The target was methylated-DNA--[protein]-cysteine S-methyltransferase.

Target sequence: MKSFQKKVLFLAKKIPRGKVATYGEIARILKTSPRAVGQALHANHCPIKIPCHRVVKSDGSLGGYSGGVRKKLELLKKEGIKIINGKIFNFKKYFKKLT

Starting nanobody, numbered sequentially along the chain: QVQLQESGGGLVQPGGSLRLSCAASGSTDNIFMMGWYRQDPGKGRELVALIFDDGFTIYAGSVKGRFTISRDNAKNTVYLEMSSLKPEDTAVYYCNAQRLDDDFDTYEFWGQGTQVTVSS

Predicted starting complex, target first:
């Protein structure tokens, strides 16, 4: 596994249940682009133990997921995250700063 | 299987400097990341600084520009250079190391902690 992907997955693992982080925040921390972060999380198999579904877009929309967007929605709702019209409602409530 | 030994803590005046060291021993070949967390009584451990196996560093916003993490691969040792210390930096500082296997299972190791006290 490439070192960049390891660092992305390391940061995603730190997101607690019921919270989210953004592609943009992870990209800022790792000095890379949000697209590169998304590729590391979604283009290959995300390990089951890593909560890749907790990484979302900064506008509150969910973004991609290897199990499909419907599954990502289900997982976030099970964790108590309120989603209205495909966007996280009251995003600041659920945002976890990783640094 | 990884043992972490911290040193360098102590009492220092505001504006002062300290250098923490953490030496790793045991099964050190696959250590992906080493770093420092700190803890106030009654709170969880807070990230301070991390250094990855490729040399990439991450800092908490509260210490960026004042703390520098580095490592000496020959000694399996990581250092935290702390400068411009403030009373808010008072905490027990814990060395942390993580190992990743091929199945992406993570193994986390902690030192015993070293006290840093910033007081006039």
């Amino acid at each position: 596994m490439k070192s960049f992907q390891k660092k992305v997955l390391f940061l995603a693992k730190k997101i607690p249940r019921g919270k989210v982080a953004t592609y943009g925040e992870i990209a800022r921390i790792l000095k890379t682009s949000p697209r590169a972060v998304g590729q590391a999380l979604h283009a290959n198999h995300c390990p089951i133990k890593i909560p890749c579904h907790r990484v979302v877009k900064s506008d509150g929309s969910l973004g991609g997921y290897s199990g499909g967007v419907r599954k990502k929605l289900e997982l976030l709702k099970k964790e108590g995250i309120k989603i209205i019209n495909g966007k996280i409602f009251n995003f600041k409530k659920y945002f976890k700063k990783l640094t | 299987q990884v043992q972490l030994q911290e040193s360098g803590g102590g009492l220092v005046q505001p504006g002062g400097s300290l250098r923490l060291s953490c030496a790793a021993s045991g099964s050190t070949d696959n250590i992906f990341m080493m770093g420092w967390y700190r803890q106030d009584p009654g709170k969880g451990r807070e990230l301070v600084a991390l250094i990855f196996d490729d040399g990439f560093t991450i800092y908490a916003g509260s210490v960026k520009g004042r703390f520098t993490i580095s490592r000496d691969n020959a000694k399996n040792t990581v250092y935290l250079e702390m400068s411009s210390l403030k009373p808010e930096d008072t905490a027990v500082y814990y060395c942390n190391a993580q190992r990743l296997d091929d199945d992406f299972d993570t193994y986390e190791f902690w030192g015993q902690g070293t006290q840093v006290t910033v007081s006039s």

All structures and effects on binding described here were computed, not measured, and reflect a model's judgment of each interface.

The first candidate, D54Q+F56Q+L100P, was predicted to bind far more weakly than the starting nanobody, which remained the template for further mutation. In CDR2, D54 had formed a hydrogen bond with target S3 and a salt bridge with target K7, while F56 lay against target K7 and L30. In CDR3, L100 had touched target K6. The candidate could not be placed reliably, and the loss of charge, the loss of a ring and the backbone constraint of proline could each have contributed.

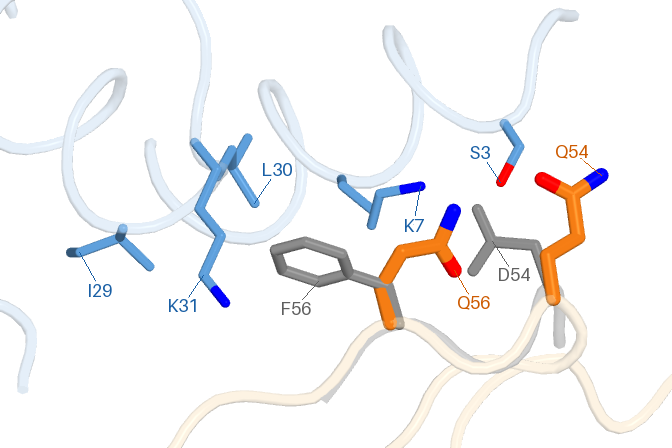
F56Q and D54Q overlaid on the earlier pose near target S3, K7 and L30, with old side chains gray, new ones orange and target residues blue. Here and below, any dashes link polar atoms that lie close in one sampled model; the text follows the consensus of the predictions, so the two can differ.

F52G+F104M was also predicted to bind much worse. F52 in CDR2 had rested against target K7 and F10, and F104 in CDR3 had sat among target M1, K6, L9, P47 and I50. No dependable pose emerged, perhaps because glycine offered no side chain and flexible methionine imitated a flat ring poorly.

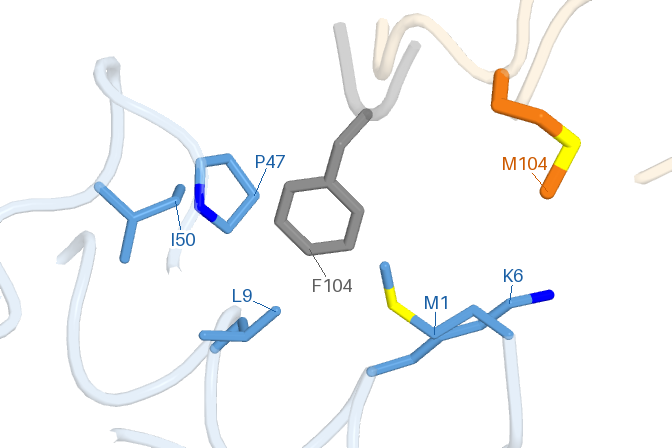
F104M overlaid on the earlier pose, beside target M1, L9, P47 and I50.

With D54S+F104N, predicted binding again became far weaker, and the pose was uncertain. Serine could not retain the salt bridge to target K7, and polar asparagine seemed ill suited to the largely nonpolar surroundings of F104.

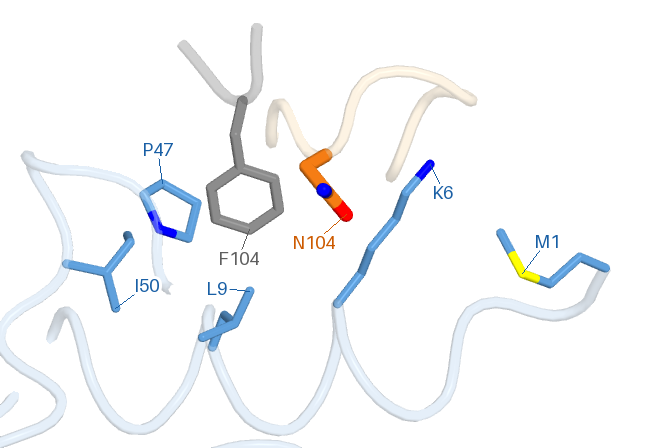
F104N beside target M1, L9, P47 and I50.

R99K left predicted binding essentially unchanged and was not kept. Neither basic side chain at this CDR3 position made lasting contact with the target.

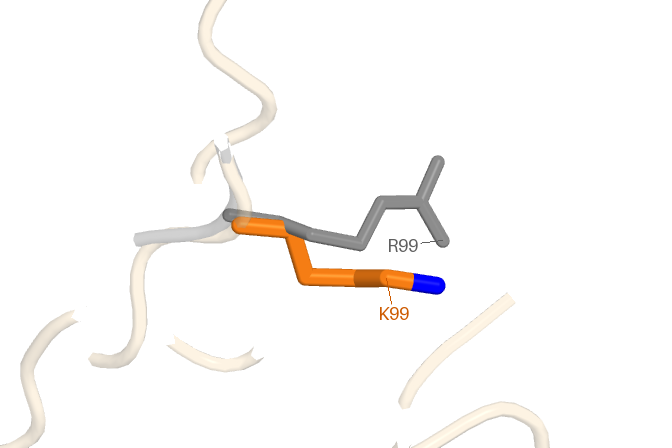
R99K, with no target residue close enough to be drawn.

The candidate F32R+F52Y+D54E was predicted to bind much more weakly. F32 in CDR1 had lain against target K6, K7 and F10, where arginine would bring positive charge close to lysines. The other mutations added a hydroxyl to F52 and lengthened the acid that paired with target K7. Without a trustworthy pose, the cause remained open.

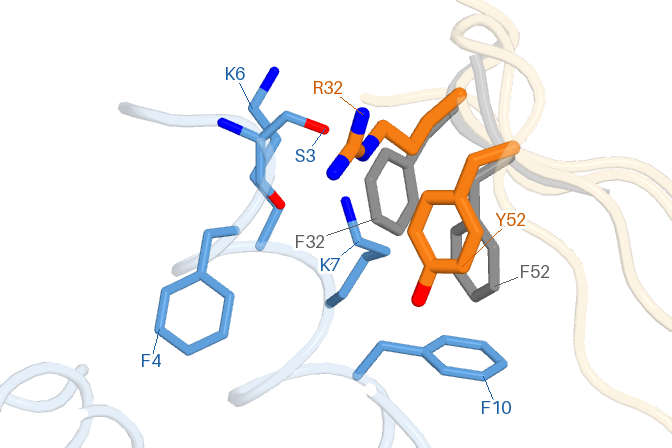
F32R and F52Y overlaid on the earlier pose near target K6, K7 and F10.

Q98V+T106E made little difference to predicted binding, so the template stayed. In CDR3, E106 replaced threonine's hydrogen bond to target K13 with a salt bridge, but V98 only grazed target F10, which glutamine had contacted. Framework Y37 also lost its hydrogen bond to target K14. Gains and losses may have canceled.

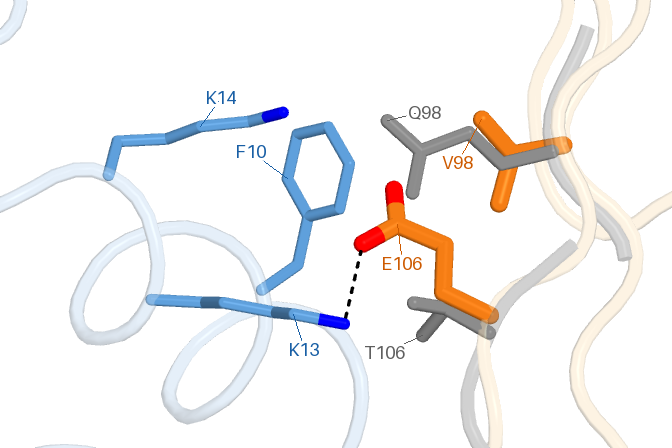
T106E and Q98V near target F10, K13 and K14.

On its own, F32M was predicted to bind worse. Methionine still reached target K6 and F10 but lost K7, and the binder's L100 no longer touched target K6. The broad ring apparently covered the nonpolar stems of these lysines better than a narrow chain did.

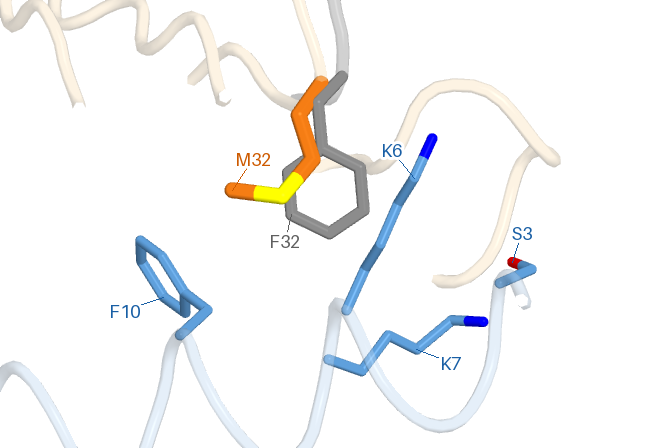
F32M beside target K6, K7 and F10.

L100F+T106D was predicted to bind more tightly and became the template. F100 kept leucine's contact with target K6 and also reached M1. D106 turned the hydrogen bond with target K13 into a salt bridge, and the binder's E108 gained another with target K14. A larger nonpolar surface and better charge pairing both plausibly helped, though their shares could not be separated.

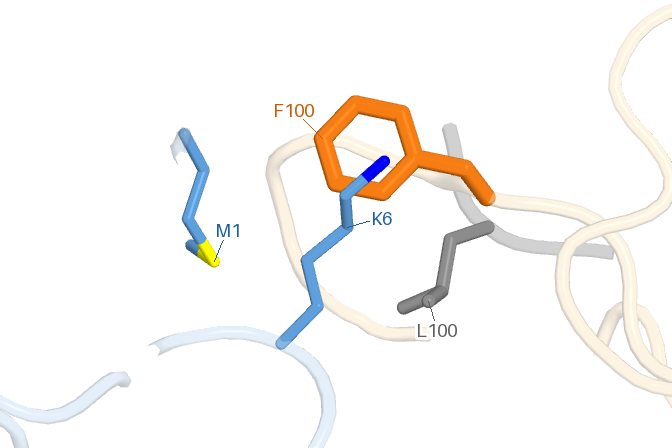
L100F beside target M1 and K6.

Against this new template, F32L+L50D+Y59F was predicted to bind far worse. L32 retained target K6 but lost K7, as methionine had. In CDR2, D50 stayed against target F10 and formed a salt bridge with K14, while position 59 merely brushed target T99 before and after. The binder's E108 lost its own bridge to K14, and F56 lost contact with target K31. The new ion pair thus seemed only to replace an old one while packing suffered.

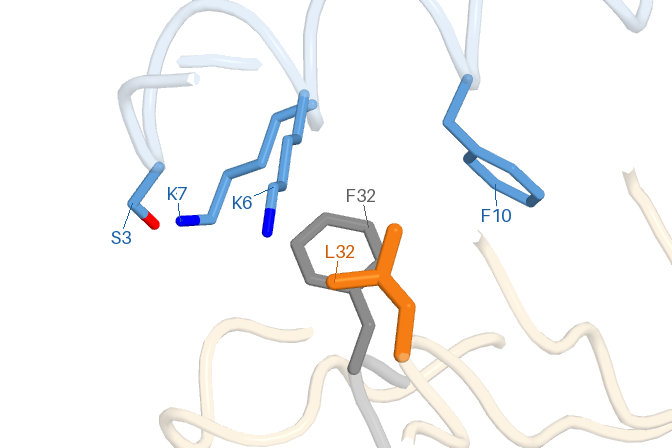
F32L beside target K6, K7 and F10.

Weaker binding was predicted for I58F+F104V. In CDR2, F58 kept the contact with target I29 and added T99. F104 had only skimmed target K13 in this template, and valine made no persistent contact at all. The bridge from E108 to target K14 also disappeared, possibly reflecting a shift in CDR3.

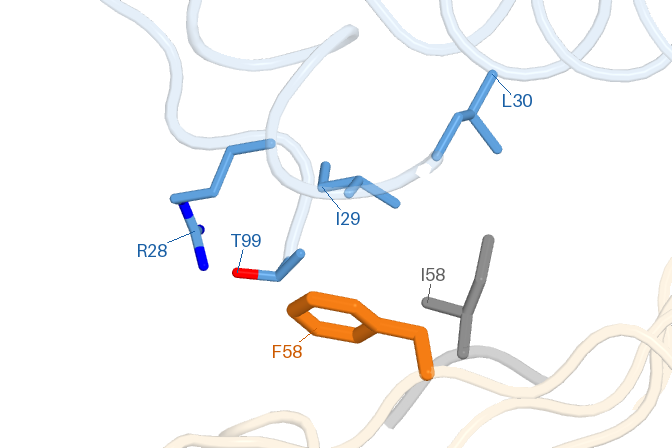
I58F beside target I29 and T99.

F32E+Q98V+E108W was predicted to bind much more weakly. E32 formed a salt bridge with target K6 but lost K7, V98 lost target F10, and W108 traded the bridge to target K14 for contact with F10. The binder's F100 gained contact with target F10 as F52 lost it, and the F104 backbone gained a hydrogen bond to target K13. These new interactions apparently did not make up for those given up.

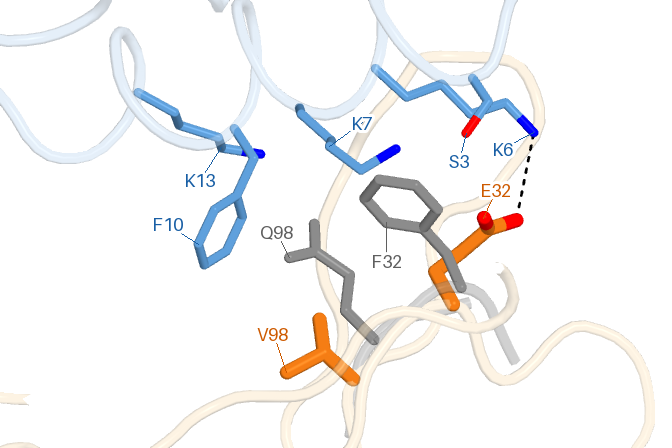
F32E and Q98V near target K6, K7, F10 and K13.

The single mutation Q98D was predicted to bind better and was carried forward. Aspartate touched target F10 just as glutamine had, so the visible gains lay elsewhere. The binder's F32 and F100 both gained contact with target F10, and the F100 backbone formed a hydrogen bond to target K6. The shorter side chain may have let its neighbors settle closer, and its charge probably suited this lysine-rich face, although it formed no salt bridge itself.

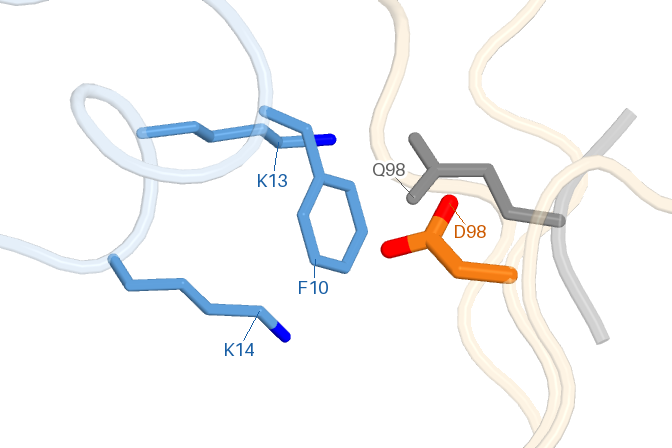
Q98D near target F10, K13 and K14.

Predicted binding held about level with D103S+D105S+D106E, which was not adopted. The serines gave up a backbone hydrogen bond from position 103 and a salt bridge from position 105, both to target K49, while E106 preserved the bridge to target K13. The K49 contacts therefore looked dispensable in this setting.

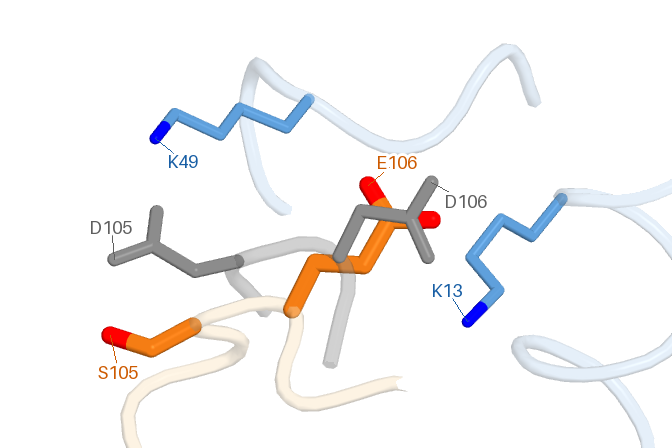
D106E and D105S near target K13 and K49.

F100M+D106E likewise was predicted to bind about as well as the template and was set aside. M100 retained the backbone hydrogen bond to target K6 and contact with K6, L9 and F10, but no longer reached K13 or I50. E106 let go of target K13, F32 lost target F10, and Y37 regained its hydrogen bond to target K14. The contacts did not explain why so much was tolerated.

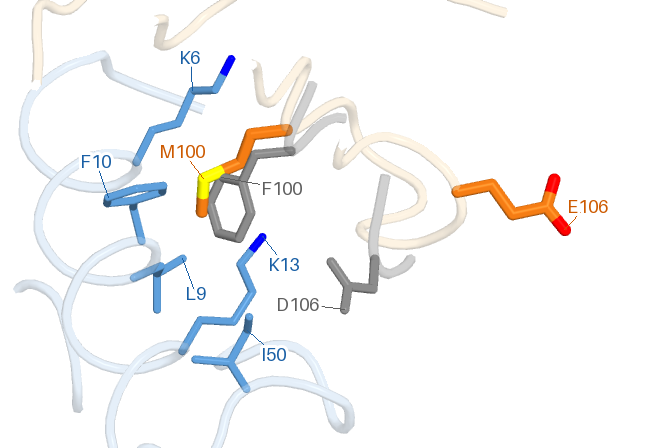
F100M and D106E near target K6, L9, F10, K13 and I50.

T28I had no appreciable effect on predicted binding and was left out. Neither side chain at this CDR1 position engaged the target consistently.

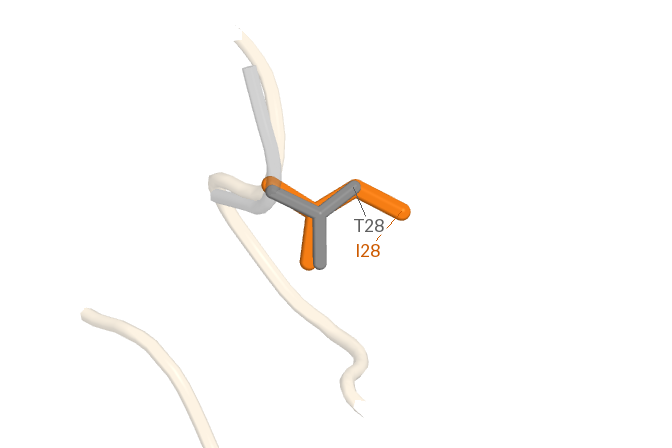
T28I, with no target residue near enough to appear.

The candidate D98T+D105I was predicted to bind worse. T98 scarcely reached target F10, and I105 lost the bridge to target K49. Although Y37 bonded to target K14 again, F32 lost target F10, and F100 lost both target L9 and its backbone hydrogen bond to K6. Since this undid much of what Q98D had brought, and D105 had seemed dispensable, position 98 was the likelier cause.

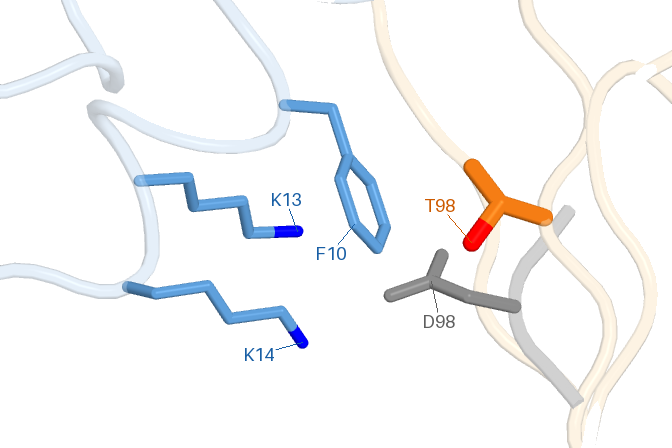
D98T near target F10, K13 and K14.

Tighter binding was predicted for M33V+R99K+Y107S, which became the template. V33 in CDR1 kept methionine's contact with target F10, K99 lightly touched target K6, and position 107 in CDR3 remained out of contact. The F104 backbone gained a hydrogen bond to target K13. Smaller side chains may have helped the loops settle, but no mutation could be credited individually, and R99K alone had been neutral earlier.

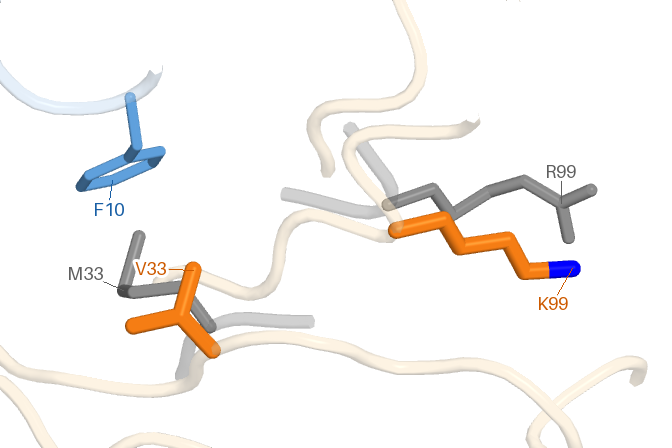
M33V and R99K with target F10.

F32Q+D54G+F104L was predicted to bind far more weakly and could not be positioned with confidence. It removed the ring against target K6 and K7, the acid linking target S3 and K7, and the ring among target M1, L9, P47, K49 and I50. Leucine preserved nonpolar character at 104, but could not be judged apart from the other mutations.

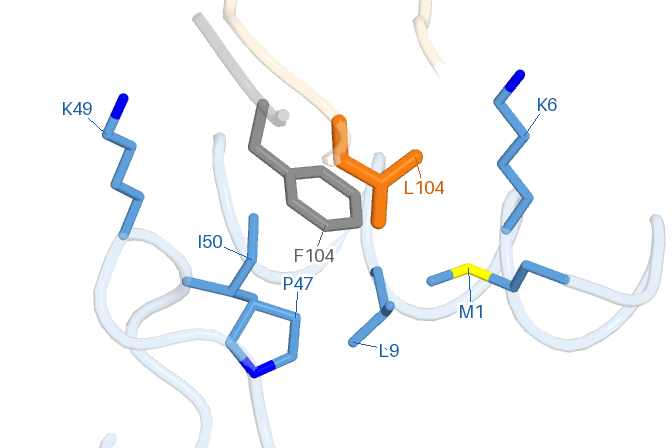
F104L overlaid on the earlier pose, beside target M1, L9, P47, K49 and I50.

D98V+K99H was predicted to bind worse than the template. V98 still touched target F10, while H99 lost the faint contact with target K6. The binder's D106 gained contact with target K13, but F100 lost it, and F104 lost target K49. This again suggested that aspartate at 98 helped seat CDR3, though histidine may have contributed to the decline.

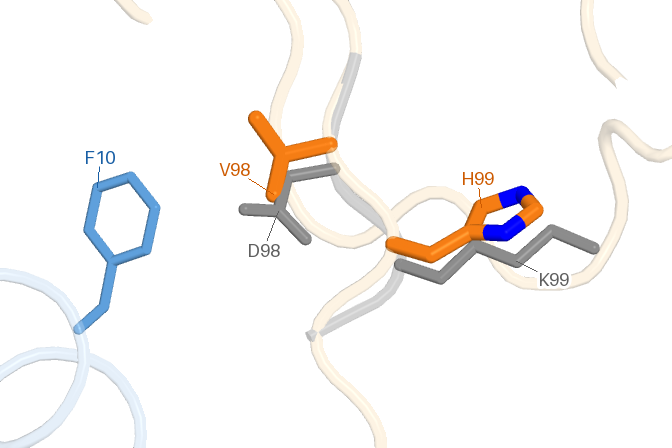
D98V and K99H with target F10.

The best design overall therefore carried M33V+Q98D+R99K+L100F+T106D+Y107S. It had a confidently modeled interface and was predicted to bind far better than the starting nanobody.

Final sequence: QVQLQESGGGLVQPGGSLRLSCAASGSTDNIFVMGWYRQDPGKGRELVALIFDDGFTIYAGSVKGRFTISRDNAKNTVYLEMSSLKPEDTAVYYCNADKFDDDFDDSEFWGQGTQVTVSS

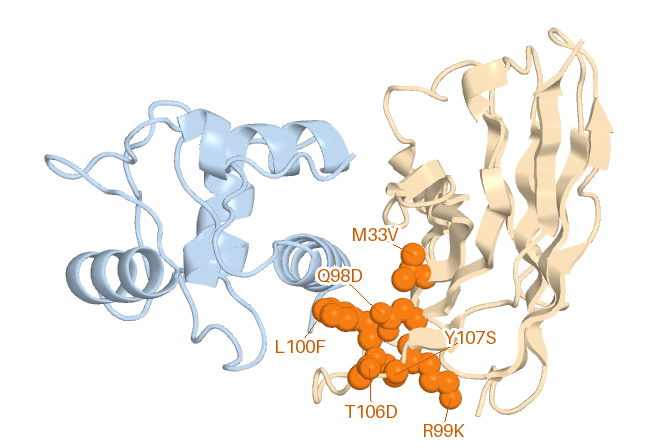
The final complex, with the target pale blue, the binder pale orange and side chains differing from the start as orange spheres.

The predictions favored a binder that covered target F10 and the neighboring lysine stems with nonpolar side chains. Phenylalanine at binder position 32 had the most direct support, since replacing it alone was unfavorable. F52 and F56 covered target K7, with V33, L50 and F52 against target F10. In CDR3, F100 spanned target K6, L9, F10, K13 and I50, although methionine was tolerated there, and F104 lay among target M1, L9, P47 and I50.

Around these contacts, the predictions favored acids: D54 toward target S3 and K7, E108 toward target K14, and above all the short aspartate at 98. D106 arrived with an improvement, but its bridge to target K13 did not persist, and D105 appeared replaceable. The changes to avoid were removing the rings at 32, 52, 56 and 104 or replacing D54 or E108, though apart from position 32 this evidence came only from combined mutations. An added salt bridge did not secure better predicted binding when existing packing was lost along with it.